Mutating a minibinder against a GntR family regulator

The target, a GntR family transcriptional regulator from Coriobacteriia: MNTPSPQQFSFTIDETSDLALWIQIRNRYIYLISSGYYKAGDVLPTVRALAATLSINYNTVNKAYLALKSEGWVSTTPGRGTIVLDVSHAGIHDSSEVEQSMRECIACCRNAGMSLDDILVRFKHVITDMKMHASSCDSNTSSSSAE

The starting 85-residue binder: GLSREDKRFLLRFGDSLLARFPRSGSARRAAREIRRAARRPRLLARAAEVLLRALRREMRRAPPSSSQARLLRMAYEDVSYIASQ

Computed backbone of the complex, before any changes:
């Protein structure tokens, strides 16, 4: 199975995003696998090649690949590289758990007397504050390099 | 023209689109146009346009903030980039 070059989808790091660089890389590869661009048995670019292409730290790409491995998207074999797995059921539980947690949080807010509109406004303020904090620390580990 | 890697992306994505939206007529039309373009490369730009219309339709139907919506947005951006070339 031939491996696509890391330069063949116009992926670039979004430095304006509040997502850490390794998360952006992880999300990109989940999309490429889920969309069928990478099929089971395909080999991903090496960590070294991808880091060079994106002009980012080796450890940032490595962290993304380790996450893909731990979540069941890929496996690694010495001498064979990082190979895409059959992923028909990968990641399903994470999505459901997040939605359940959000519903429980909103229920708690309602029990405290907040309307849904009040809750929405309050979350907007909290998210705005988190974005301002992330922006002021964008060279921080939560972005990419400190990992 | 389109790069070799852009052509491969479109062809593989076309196959995946049918699997993901089996009851979508617009997705079926897009996948068909992409398969025709594989035999006649000059049709790839047109096939990409058909695909963009199908993606836009499915993006409107996807639940907000879902993983499906995220994947569709990434696909739309990639195909838009390819089509603008």
């Amino acid at each position: 199975m031939n491996t696509p070059s890391p330069q063949q989808f116009s992926f670039t790091i979004d430095e304006t995003s509040d997502l850490a660089l390794w998360i952006q890389i992880r999300n990109r590869y989940i999309y490429l696998i889920s969309s069928g661009y990478y099929k089971a048995g395909d080999v991903l670019p090496t960590v070294r090649a991808l880091a060079a292409t994106l002009s980012i730290n080796y450890n940032t790409v490595n962290k993304a690949y380790l996450a893909l491995k731990s979540e069941g998207w890929v496996s690694t074999t010495p001498g064979r590289g990082t190979i895409v797995l059959d992923v028909s059921h990968a990641g399903i539980h994470d999505s459901s758990e997040v939605e359940q947690s959000m519903r429980e949080c909103i229920a708690c807010c309602r029990n405290a007397g907040m309307s849904l509109d009040d809750i929405l406004v309050r979350f907007k303020h909290v998210i705005t504050d988190m974005k301002m904090h992330a922006s002021s620390c964008d060279s921080n580990t939560s972005s990419s390099s400190a990992e | 023209g389109l790069s070799r890697e852009d052509k491969r992306f479109l062809l593989r994505f076309g196959d995946s689109l049918l699997a993901r939206f089996p009851r979508s007529g617009s997705a079926r039309r897009a996948a068909r146009e992409i398969r025709r373009a594989a035999r006649r490369p000059r049709l790839l730009a047109r096939a990409a346009e058909v695909l963009l219309r199908a993606l836009r339709r499915e993006m409107r139907r996807a639940p907000p903030s879902s993983s499906q919506a995220r994947l569709l947005r990434m696909a739309y951006e990639d195909v838009s980039y390819i089509a603008s070339q």

The site centred on the target helix carrying N27, R28, Y31, S34 and S35, and on the following loop, from G36 to D42. Binder helix 4 lay against that helix, while helix 1 reached its end and the loop. All structures and effects described here are computed predictions, untested by experiment.

1. The first mutation was L to F at position 71, in helix 4, where the leucine rested on target Y31 and S34. This binder was predicted to bind far more strongly than the start, and became the best design so far. F71 kept those contacts and added S35, so the broader ring probably covered the target helix more fully.

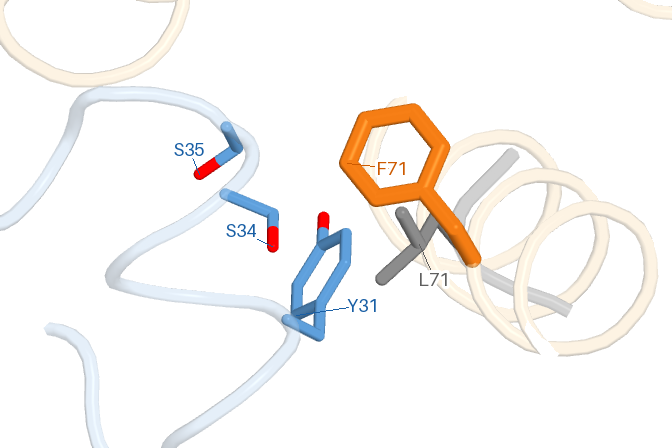
L to F at position 71 beside target Y31, S34 and S35, with the old side chain gray, the new one orange and target residues blue. Only one of the repeated predictions is pictured each time, with dashes for its possible hydrogen bonds; some don't hold up in repeat predictions, and the text doesn't count them.

2. F to V at position 9, in helix 1, replaced a ring lying against the target's own F9, Y31 and Y37. Predicted affinity dropped steeply. Valine touched only Y37, the pose shifted, and binder E5 and R8 lost hold of Y37. It was presumably too short to span this aromatic cluster.

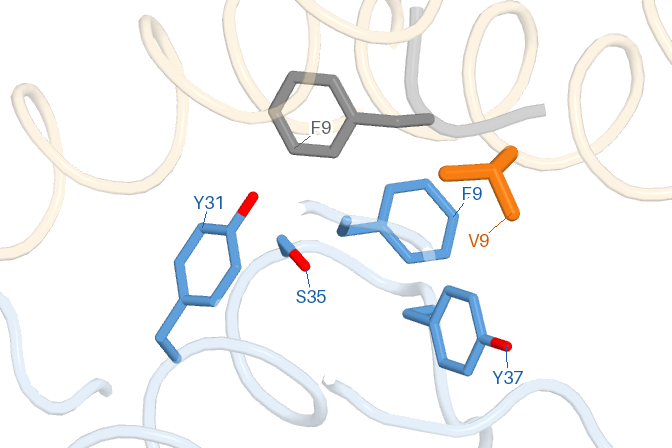
F to V at position 9, with target F9, Y31, S35 and Y37.

3. R to K at position 8 came with R to V at position 20, both in helix 1. R8 had leaned on target Y37, and R20 had hydrogen-bonded to the target's S34 backbone. The mutant was predicted to bind more avidly than the best design so far, and both mutations were carried forward. K8 stayed on Y37, while V20 only grazed target S34 and I92. Binder S67 now met target H93 and D94, and binder Q68 formed a backbone hydrogen bond with I92. These additions may explain the gain, though neither mutation can be credited alone.

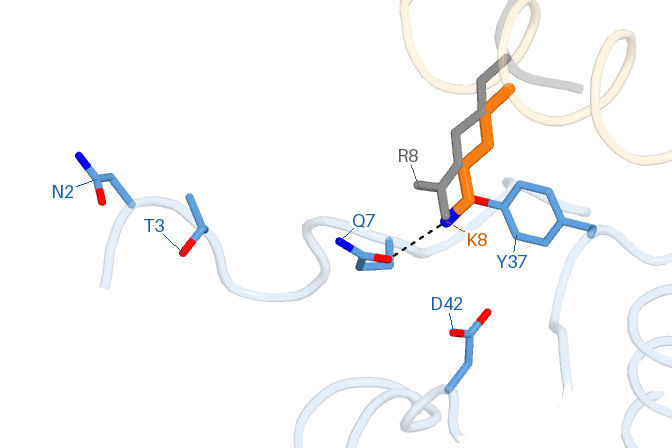
R to K at position 8, with target residues including Y37 and D42.

4. F to D at position 71 was paired with D to E at position 78. F71 covered target Y31, S34, S35 and I92; D78 touched target F9, salt-bridged R28 and hydrogen-bonded to Y31. The change hurt predicted binding badly, and the binder could not be placed reliably. A charge may have been costly where the ring had been, and the longer glutamate may have fitted poorly.

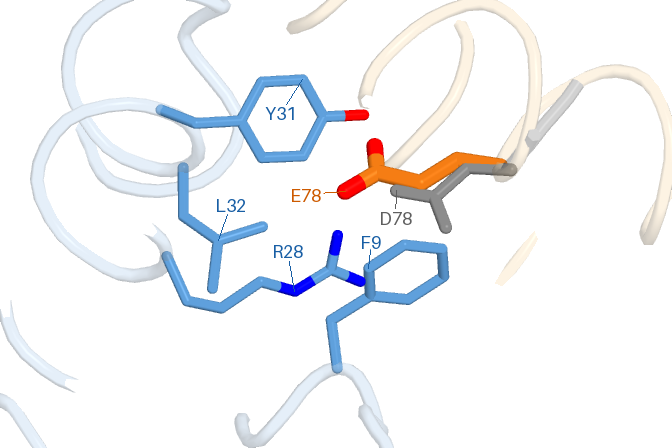
D to E at position 78, laid onto the earlier pose, with target F9, R28, Y31 and L32.

5. F to L at position 9 put an aliphatic side chain where the ring had met target F9, Y31 and Y37. Against the best design so far, modelled binding was much weaker. Like valine, leucine reached only Y37, suggesting that the cluster needed a ring's size and flat face as well as hydrophobicity.

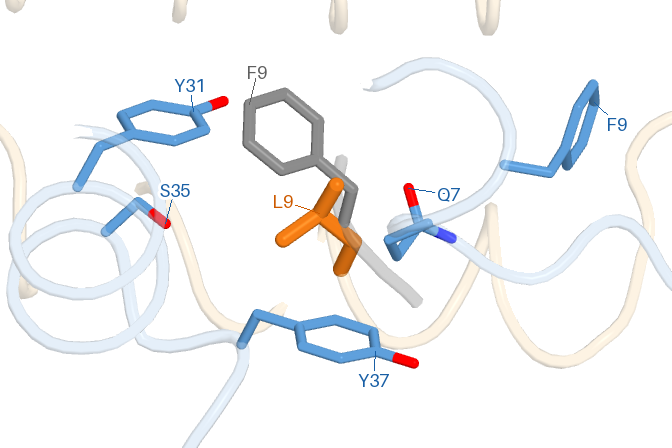
F to L at position 9, with target residues including F9, Y31 and Y37.

6. E to L at position 5 accompanied R to H at position 12. E5 had hydrogen-bonded to target Y37. R12 had run along target G36, Y37 and K39, bonding to the Y37 backbone and pairing with D42, despite the like charge of K39. This binder was predicted to bind far more weakly. L5 made no lasting contact and H12 touched only K39, so the lost polar links to the loop were a plausible cause.

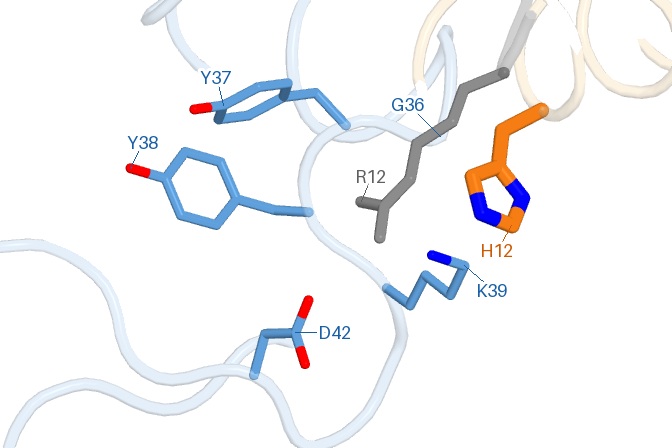
R to H at position 12, with target G36, Y37, Y38, K39 and D42.

7. E to A at position 5 and D to S at position 78 replaced the acids that bonded to target Y37 and to target R28 and Y31, respectively. Computed affinity fell sharply, and no dependable binding mode emerged. Alanine's side chain cannot hydrogen-bond and serine cannot form a salt bridge; either loss could have mattered.

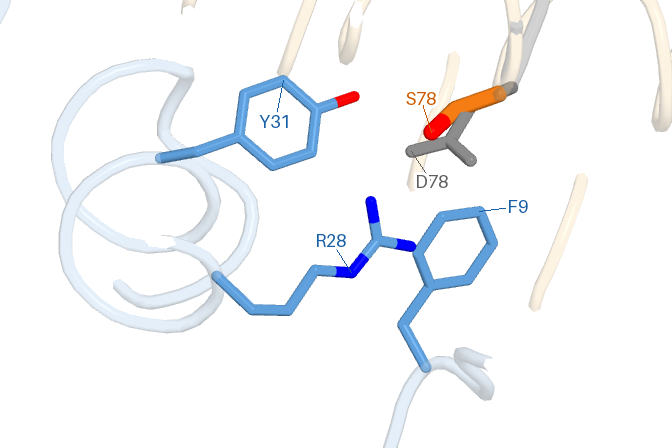
D to S at position 78, laid onto the earlier pose, with target F9, R28 and Y31.

8. D to I at position 6 was combined with R to N at position 12. D6 had only brushed target F9, whereas R12 gripped the loop from G36 to D42. The mutant was expected to bind less avidly than the best design so far. I6 had no persistent partner. N12 hydrogen-bonded to target K39 and the G36 backbone, perhaps partly compensating, but like histidine it lacked the D42 salt bridge.

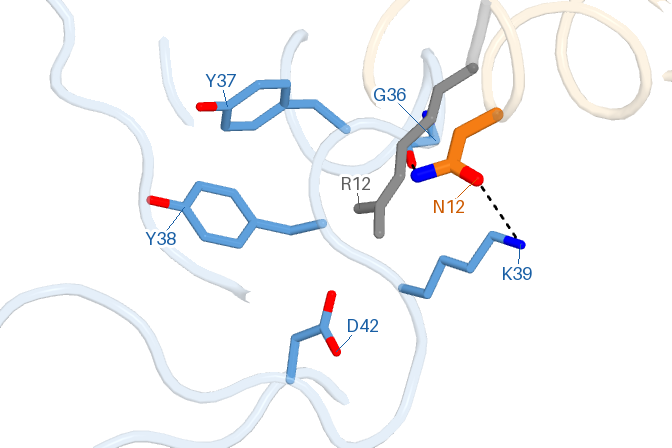
R to N at position 12, with target G36, Y37, Y38, K39 and D42.

9. S to D at position 67 came with F to S at position 71. S67 had touched target H93 and hydrogen-bonded to D94, and F71 had covered target Y31, S34, S35 and I92. The change was very damaging to predicted binding, leaving the binder's position uncertain. Losing the ring could have sufficed, though D67 might also have repelled D94.

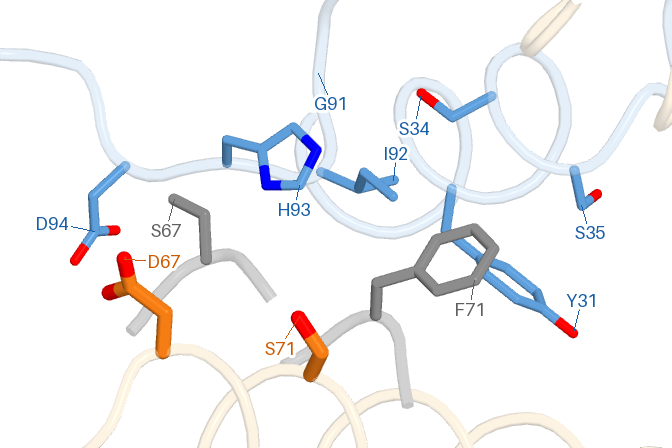
F to S at position 71 and S to D at position 67, laid onto the earlier pose, with target Y31, S34, S35 and G91 to D94.

10. E to D at position 5 shortened the acid bonded to target Y37. Modelled binding was about equivalent to that of the best design so far, which was retained. D5 made the same hydrogen bond, so either length apparently served. Binder S67 lost contact with target H93 at no evident cost.

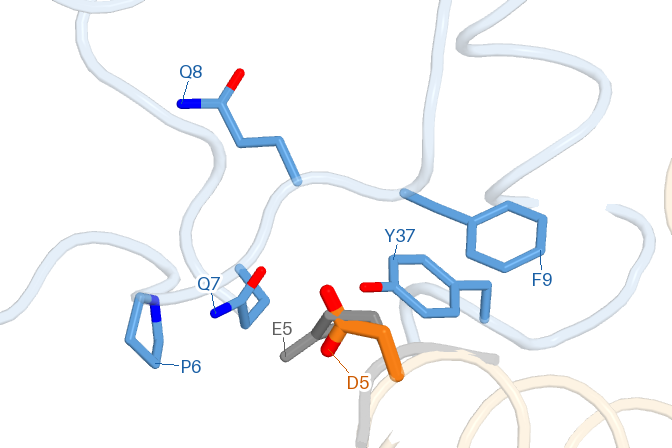
E to D at position 5, with target P6, Q7, Q8, F9 and Y37.

11. F to L at position 9 returned alongside M to A at position 74. Binder F9 sat in the aromatic cluster, and M74 lay across target N27, R28 and Y31. This binder was predicted to bind much more weakly, and had no convincing placement. Since L9 had been harmful alone, the methionine's contribution remained unclear.

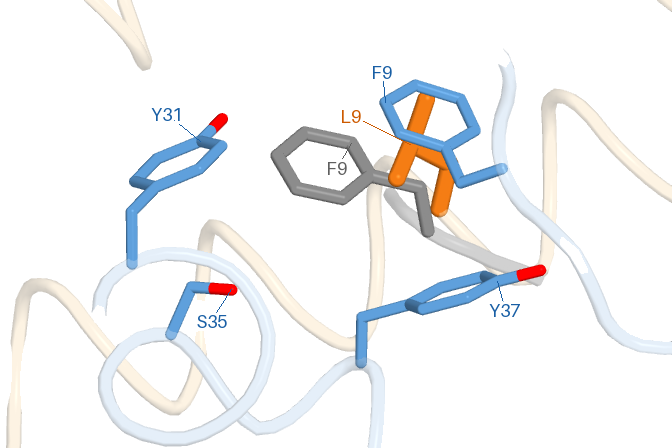
F to L at position 9, laid onto the earlier pose, with target F9, Y31, S35 and Y37.

12. A to F at position 75 enlarged a small helix 4 residue facing target Y31. Predicted affinity went down markedly. F75 still touched Y31, and binder S16 and Y81 gained packing against target S35 and F9, but binder E5 and K8 both lost Y37. The extra bulk probably disturbed how the helices sat on the target.

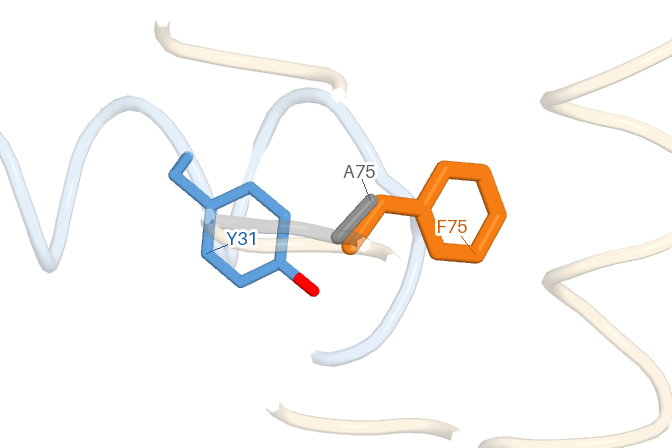
A to F at position 75, with target Y31.

13. S to P at position 67 replaced the residue that touched target H93 and bonded to D94 through both backbone and side chain. The mutant was likely to bind about as well as the best design so far, and was not kept. P67 merely skimmed target G91 and I92, while binder Q68 settled against I92. The D94 bonds therefore seemed dispensable.

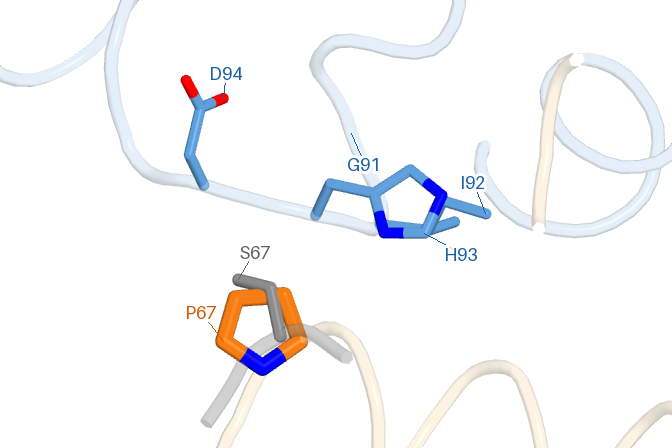
S to P at position 67, with target G91, I92, H93 and D94.

14. E to Q at position 5 neutralised the partner of target Y37, while D to E at position 78 lengthened the partner of target R28 and Y31. The change greatly hurt computed binding, and the complex was poorly defined. Glutamine can still hydrogen-bond, which cast some suspicion on the geometry of E78, but neither mutation was tried alone.

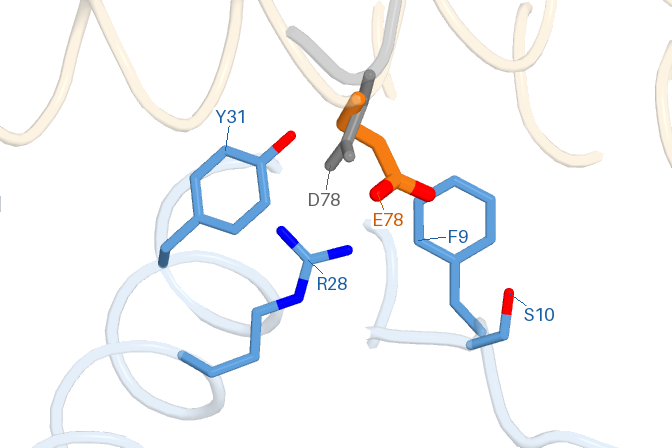
D to E at position 78, laid onto the earlier pose, with target F9, S10, R28 and Y31.

15. R to Y at position 70 altered a helix 4 residue resting against target N27. Compared with the best design so far, predicted binding was far weaker, with no trustworthy arrangement of the two chains. That modest contact did not explain so large an effect.

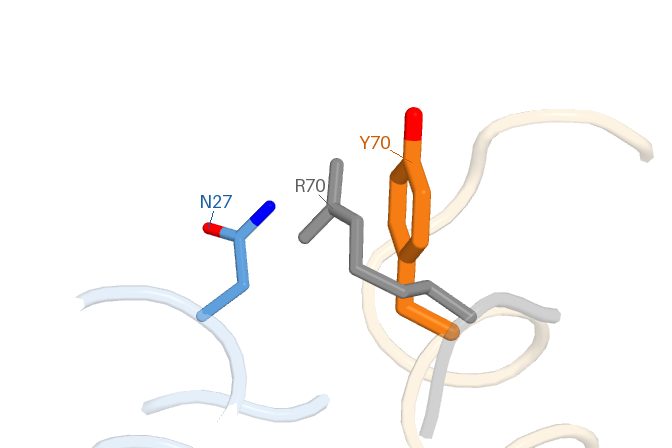
R to Y at position 70, laid onto the earlier pose, with target N27.

16. F to A at position 71 removed the ring from target Y31, S34, S35 and I92. This binder was predicted to bind far more weakly, and could not be docked with confidence. With nothing else changed, the result supported a need for nonpolar bulk here, consistent with the aspartate and serine mutants.

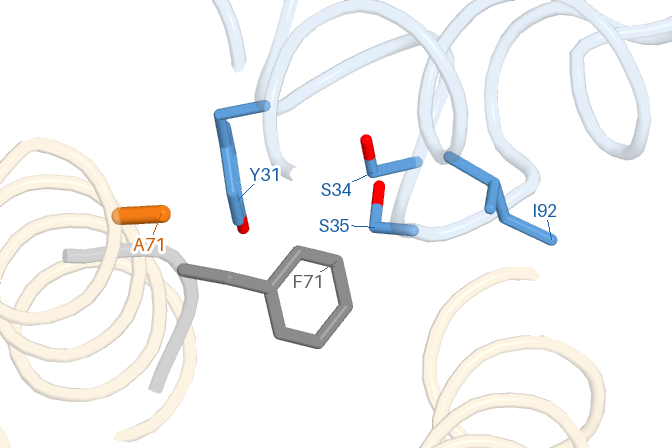
F to A at position 71, with target Y31, S34, S35 and I92.

The best design overall was mutant 3, carrying K8, V20 and F71. It had a confidently modelled interface and was predicted to bind far better than the start.

Its sequence: GLSREDKKFLLRFGDSLLAVFPRSGSARRAAREIRRAARRPRLLARAAEVLLRALRREMRRAPPSSSQARFLRMAYEDVSYIASQ

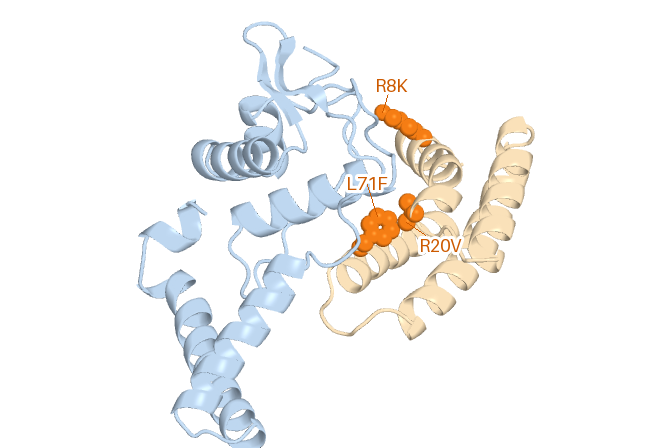
The final complex, with the target pale blue, the binder pale orange and side chains that differ from the start as orange spheres.

The predictions favored a binder built around target Y31, with phenylalanine at position 71 to cover the end of the target helix and at position 9 to join target F9, Y31 and Y37. Smaller residues fared poorly at both. Position 75 did better with alanine than with a ring, and position 70 with arginine than with tyrosine, while M74 supplied further packing on Y31.

Around this core, the models favored R12, reaching target D42 and the Y37 backbone, and D78, pairing with target R28 and Y31, although both were only ever changed alongside other mutations. Position 5 accepted either acid, and position 67 tolerated proline. The changes to avoid were shrinking either phenylalanine, crowding Y31 at position 75 and, less certainly, disturbing the salt bridges.